Scientist: A tyrosine on a loop of the target, a HEPN domain-containing protein from Thermoprotei, sits among the side chains of an 88-residue minibinder.

The target sequence is: MSFLLENAKNFFHDANRDFEEGIWNLSVFRSEQALQLCVKYKLYTYLGDYTKTHNLKELLEALKRFENVNVDSLMVDFLTQSYMSKRYLPYVFSKETAEKVLKFVENLMKMLKCL

The starting binder is: SAEEQLKEDKRFLRRLAPEVKEYIEEDGDEDDSEEEIAEMQAILDLMIAFVDDPNASNFEADAIFLKSMGNKKLRKVFLKVYDEIQAQ

The two are predicted to dock like this:
Amino acid sequence: MSFLLENAKNFFHDANRDFEEGIWNLSVFRSEQALQLCVKYKLYTYLGDYTKTHNLKELLEALKRFENVNVDSLMVDFLTQSYMSKRYLPYVFSKETAEKVLKFVENLMKMLKCL
Amino acid sequence: SAEEQLKEDKRFLRRLAPEVKEYIEEDGDEDDSEEEIAEMQAILDLMIAFVDDPNASNFEADAIFLKSMGNKKLRKVFLKVYDEIQAQ
């Protein structure tokens, strides 16, 4: 399961490159993927089994039973919904949104020791 | 620029909010549950509050857009208005 952690780190680095290149939607999507994999990895370390949901809100709720993750619910809802809707977005997220997402995910992944 | 983007987002939502209100109150599907109507009304309230808030942020706009596109009924209204503006 160490590949979950490595892939989480790779997605985060990709999200940073996307942000630097001004590709805001990809930066948001890859940031969410990085966090999702980080949380799945952490849950595996506690439970010894792999969760199959891709719902970030559900993953973070499950993780609260083992770690003190007190996080902005509006950001979690945004990221959860962005994963569910990414195929259907005719518009481009703002730089501000991509920056907020990147900082939130970086801080949380550092707290969870995925970075 | 962030200010120009915010101005465009407010212009779009000023155009979209009346269409959503009309759908909820006058043209809605008779199969809509109370929960579906409440969700659409909550999204409409966010649109109105955003447009009227001089301190609104680009993130708030993107969150409203994402919520609107995630609601099956409002998605149709959203895309109608979006396409109309793109044709201008």

How do they meet?

Colleague: Every structure and binding effect here is a computer prediction, not a measurement. That tyrosine, target Y91, touches binder F65 and F78 and hydrogen-bonds to the backbone of binder L66. Next door, target P90 meets binder M69, L79 and Y82. The binder's third helix also lays F59, D62 and L66 against the target's helices. Each chain has an F78, so the two need keeping apart.

Scientist: What does the binder mutation S57→Y do?

Colleague: It is predicted to be strongly deleterious. Binder S57 lies in a loop and only grazes target E96, yet with tyrosine the model finds no reliable placement for the binder. The ring may be too bulky for that loop, but so faint a contact doesn't establish the cause.

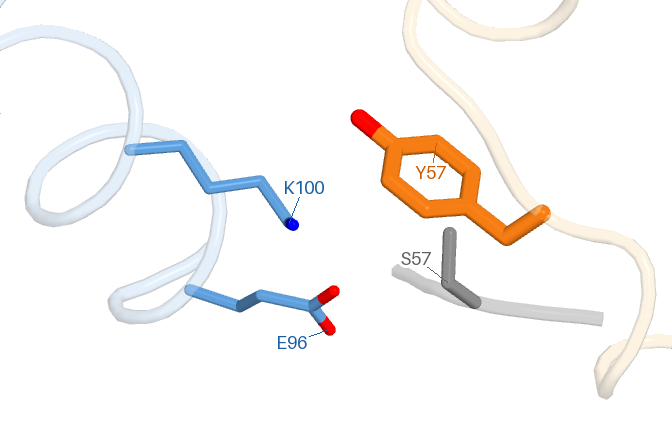
S57→Y overlaid on the earlier pose near target E96 and K100, with the old side chain gray, the new one orange and target residues blue. Here and below, any dashes link polar atoms that lie close in one sampled model; the text counts only contacts that most of the models share.

Scientist: And F59→H, in the third helix?

Colleague: Computed binding goes down sharply. Binder F59 nestles against target M75, F78, T97 and K100, and the histidine candidate has no convincing bound arrangement. Histidine is aromatic too, but smaller and more polar, so I infer that this patch needs a substantial hydrophobic surface.

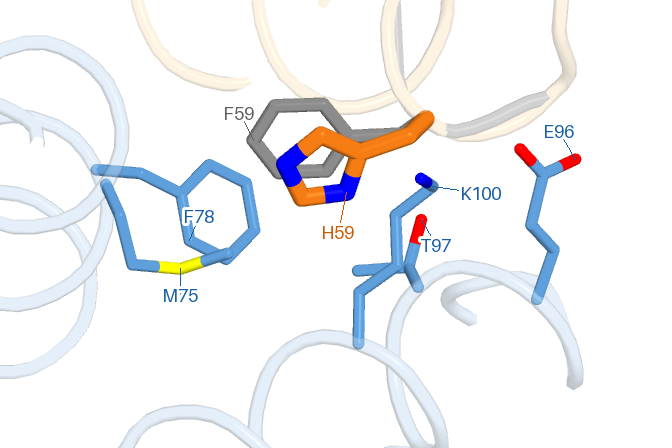
F59→H overlaid on the earlier pose, with target M75, F78, E96, T97 and K100.

Scientist: How does F65→K fare?

Colleague: It is far inferior by the score. Binder F65 rests against target Y91, and with lysine the docking becomes uncertain. A flexible, charged chain is probably a poor substitute for a flat, nonpolar ring beside that tyrosine.

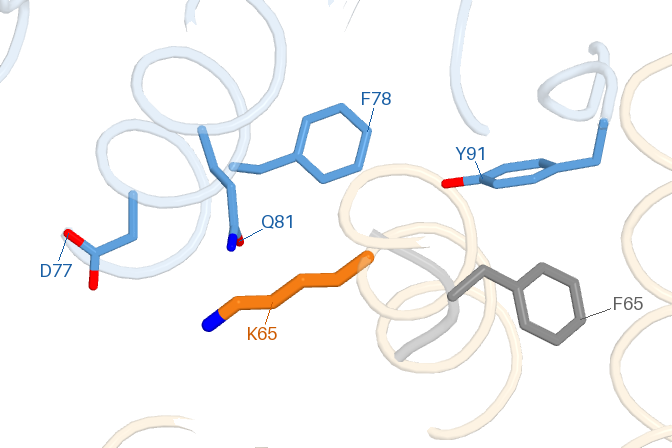
F65→K superimposed on the earlier pose, with target D77, F78, Q81 and Y91.

Scientist: What about F59→D + D62→N + K67→R?

Colleague: That candidate is much less likely to bind, by the model, and yields no dependable complex. Binder D62 normally touches target F93 and T97, hydrogen-bonding to T97 and to both the side chain and backbone of S94. Asparagine removes its charge and swaps an acceptor for a donor. Meanwhile, aspartate at 59 puts charge where a hydrophobic ring belongs. Binder K67 only brushes target Q81, making it a weaker suspect, but the effects can't be separated.

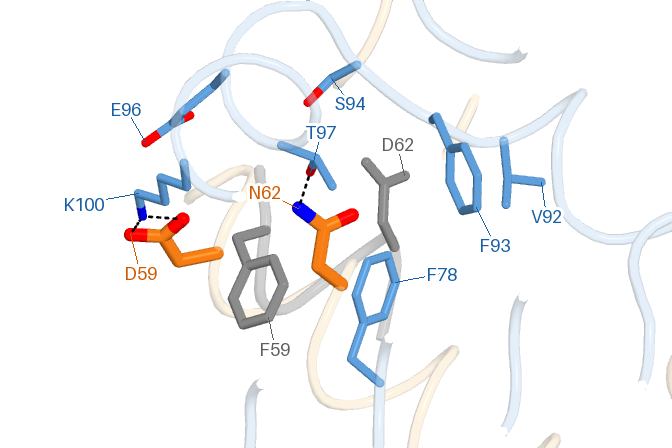
D62→N and F59→D, with target F78, V92, F93, S94, E96, T97 and K100.

Scientist: What happens with N58→H?

Colleague: Computed binding goes down a long way. Binder N58, early in the third helix, lies against target S94 and E96, and its backbone hydrogen-bonds to E96. Histidine keeps only the S94 contact. Farther off, binder L66 loses target L89 and binder F78 loses target Y91, which suggests that the ring shifts how the binder sits.

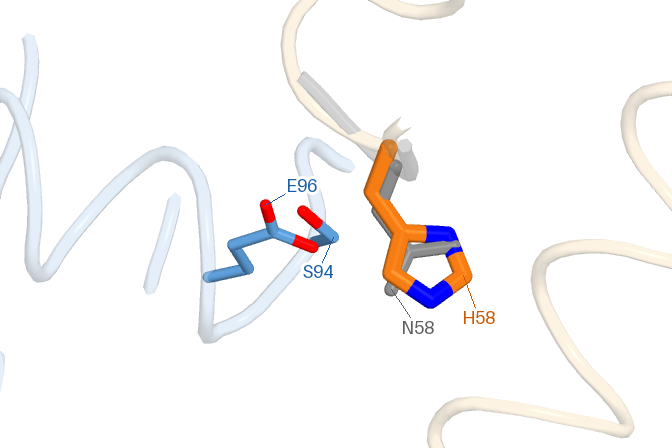
N58→H beside target S94 and E96.

Scientist: And S57→D, back in the loop?

Colleague: It is inferior by the score, so the starting design remains the running best. Where serine hardly reaches the target, aspartate forms a salt bridge with target K100 and presses against E96, while binder N58 gains a hydrogen bond to E96. However, the aspartate and that glutamate are both negative, and their repulsion may outweigh the gains.

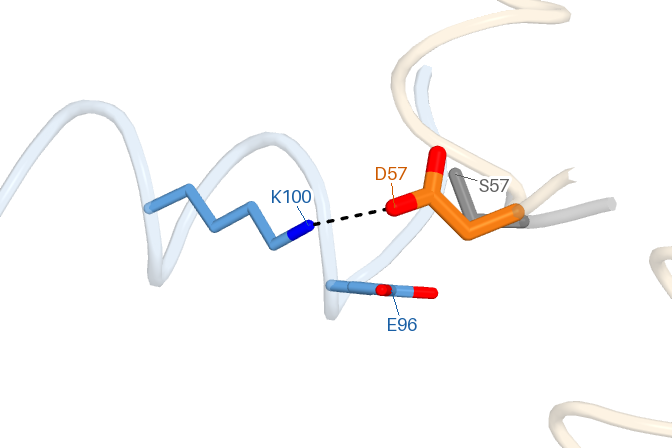
S57→D with target E96 and K100.

Scientist: What comes of F65→W + K67→S + G70→Y?

Colleague: The combination is predicted to be deleterious. Binder W65 still meets target Y91, S67 hydrogen-bonds to target Q81, and Y70 covers target Q81 and M84, where glycine offers little. Binder D62 also picks up target Y91, and binder A63 reaches target L74. But Y91 loses binder F78 and its bond to the L66 backbone, and binder Y82 loses its bond to the backbone of target P90. Disturbing the hold on that loop may cost more than the additions return, though no single mutation can be blamed.

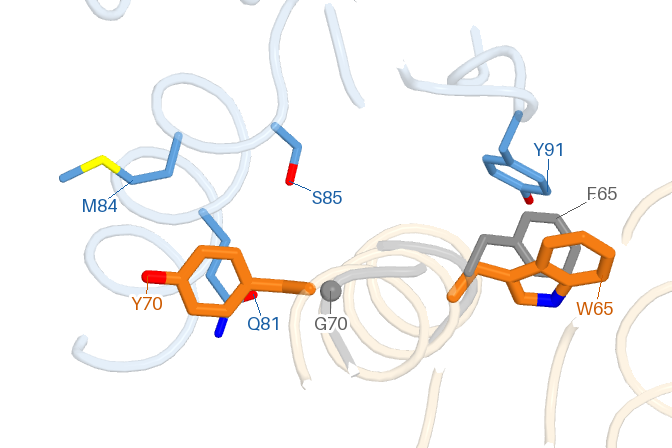
G70→Y and F65→W, with target Q81, M84, S85 and Y91.

Scientist: How about R14→K, in the first helix?

Colleague: It is predicted to be neutral, and isn't kept. Neither side chain makes lasting contact with the target, and both are positive, which fits the lack of change.

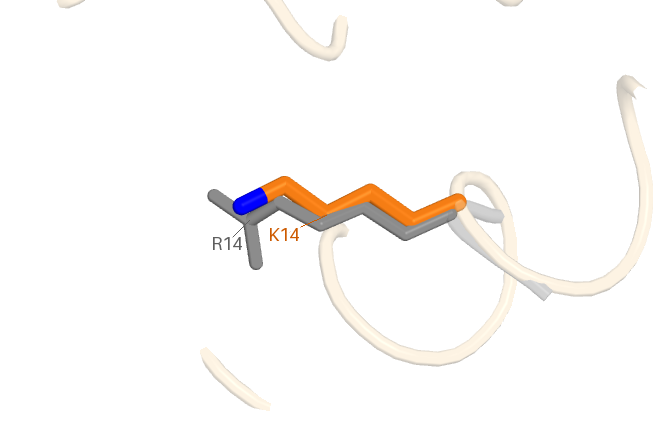
R14→K, with no target residue near enough to be drawn.

Scientist: And Q5→R, in the same helix?

Colleague: Computed binding goes up, and this candidate becomes the running best. Binder Q5 has no persistent partner on the target, whereas arginine hydrogen-bonds to the backbone of target V92 and leans on S94. Its length and its hydrogen-bond donors probably let the first helix reach a loop that glutamine misses.

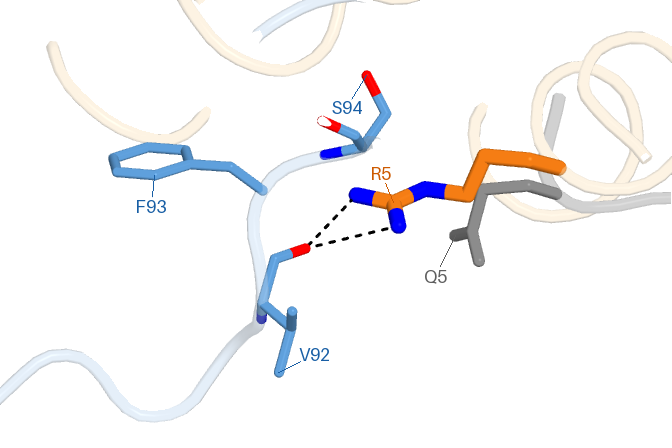
Q5→R with target V92, F93 and S94.

Scientist: With R5 in place, what does A2→S + L46→E + N58→L do?

Colleague: It is superior by the score, and all three mutations pass into the running best. Binder positions 2 and 46, in the first and second helices, make no regular contact with the target before or after. L58 lies against target S94 and E96, as asparagine does. Leucine may fit there more comfortably than histidine, which loses E96, but the contacts don't explain the gain or show which mutation supplies it.

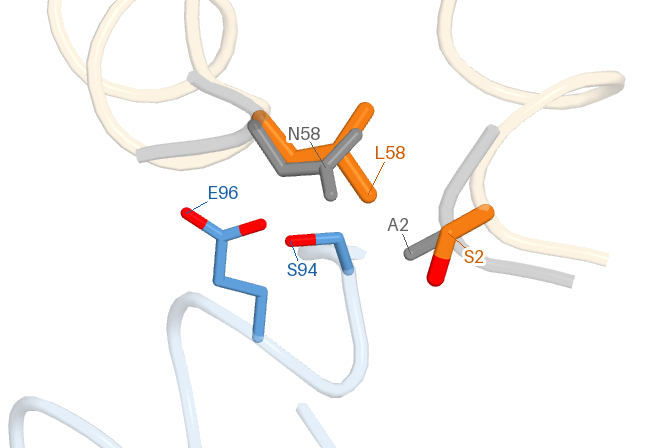
N58→L and A2→S, with target S94 and E96.

Scientist: What about F65→W alone, on this background?

Colleague: It makes the design much less likely to bind, by the model. Tryptophan spreads beyond target Y91 onto L89 and P90, and binder R5 and D62 gain hydrogen bonds to Y91. Yet Y91 again loses binder F78 and its bond to the L66 backbone. Both tryptophan candidates share those losses, so the larger ring plausibly pushes the tyrosine out of its seat.

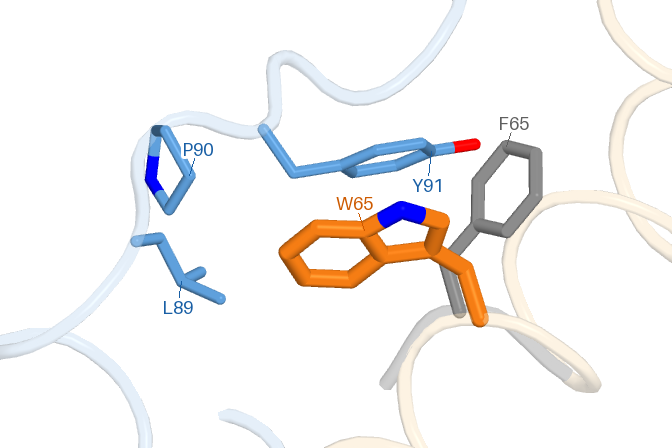
F65→W against target L89, P90 and Y91.

Scientist: And F59→N?

Colleague: That is predicted to be severely deleterious. The ring that rests on target M75, F78, T97 and K100 is gone, and the model cannot settle on a complex. Histidine, aspartate in a combination, and now asparagine all point toward a need for nonpolar bulk here.

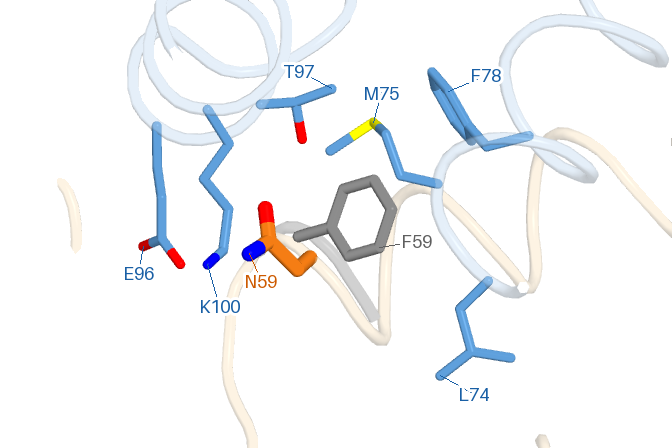
F59→N overlaid on the earlier pose, with target L74, M75, F78, E96, T97 and K100.

Scientist: What is the effect of G70→V?

Colleague: It is predicted to be beneficial, and V70 joins the running best. Glycine, late in the third helix, only skims target Q81 and S85, while valine fits against both and against M84. A compact hydrophobic group seems to fill spare room without costing contacts elsewhere. Tyrosine also reaches this patch, but its accompanying mutations obscure its own effect.

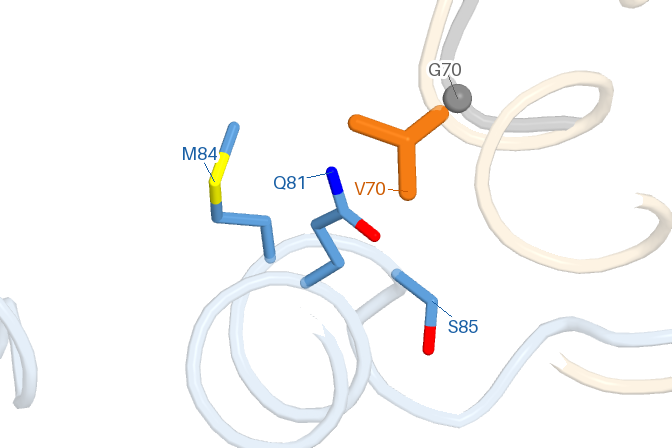
G70→V with target Q81, M84 and S85.

Scientist: How does F78→M, in the binder's fourth helix, compare?

Colleague: Computed binding goes down, so phenylalanine stays. Its ring supports target Y91, whereas methionine has no stable hold on the target. Y91 trades its bond to the binder's L66 backbone for bonds to R5 and D62, and binder V70 slips off target Q81 and M84. The resemblance to F65→W suggests that both phenylalanines help position the tyrosine.

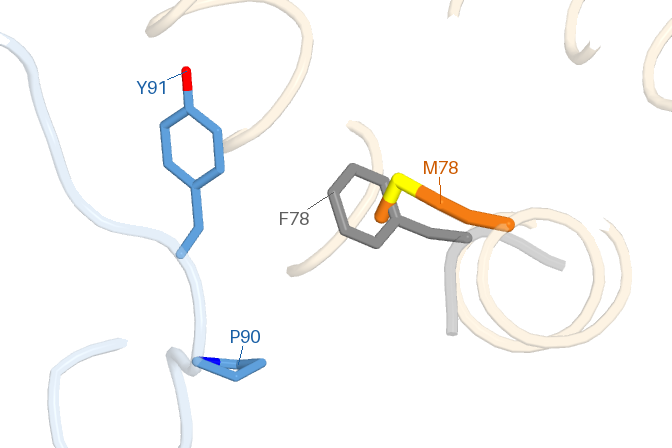
Binder F78→M near target P90 and Y91.

Scientist: What about D62→L + A63→Y + V70→Y?

Colleague: It is far inferior by the score, with no trustworthy docking. Leucine cannot make the side-chain hydrogen bonds that binder D62 offers target S94 and T97. Tyrosines also replace the small A63, just within reach of target F78, and V70, which lies against target Q81, M84 and S85. Lost bonds and crowding are both plausible causes, and neither is isolated.

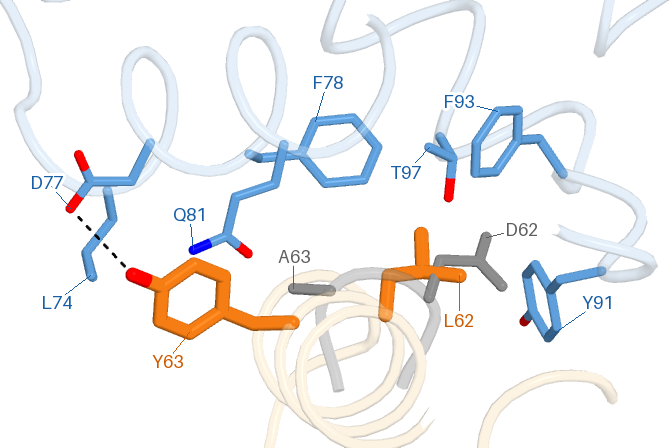
D62→L and A63→Y, with target L74, D77, F78, Q81, Y91, F93 and T97.

Scientist: And F12→L?

Colleague: Computed binding stays about level, and the running best keeps F12. This first-helix position doesn't consistently touch the target with either side chain. Binder Y82 gains a contact with target Y91, to no evident advantage.

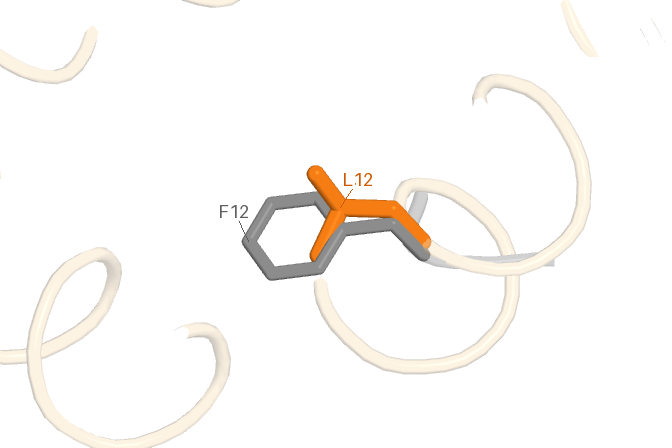
F12→L, with no target residue close enough to show.

Scientist: Which design is best overall?

Colleague: The one carrying A2→S + Q5→R + L46→E + N58→L + G70→V. It is far superior to the start by the score, and its interface is predicted with confidence.

Its sequence is: SSEERLKEDKRFLRRLAPEVKEYIEEDGDEDDSEEEIAEMQAILDEMIAFVDDPNASLFEADAIFLKSMVNKKLRKVFLKVYDEIQAQ

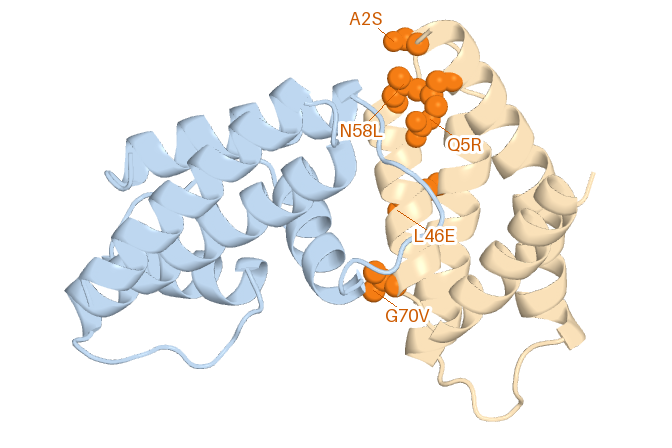
The whole final complex, with the target pale blue, the binder pale orange and side chains that differ from the start as orange spheres.

Scientist: So what does this target want from a binder?

Colleague: The predictions favor a hydrophobic ring at binder position 59, against target M75, F78, T97 and K100. They favor phenylalanines at binder 65 and 78 around target Y91, preserving its bond to the L66 backbone, while binder M69, L79 and Y82 surround target P90. Aspartate at 62 appears well matched to target S94 and T97, though it is only ever replaced in combinations. Around that core, computed binding benefits from arginine at 5 reaching the target's V92 backbone, and from valine at 70 meeting target Q81, M84 and S85. Leucine is accommodated at 58.

The predictions disfavor polar replacements at 59, lysine or tryptophan at 65, methionine at 78, histidine at 58, and tyrosine or aspartate at 57. Added contacts are unlikely to pay, by the model, when they come at the expense of the existing hold on target Y91.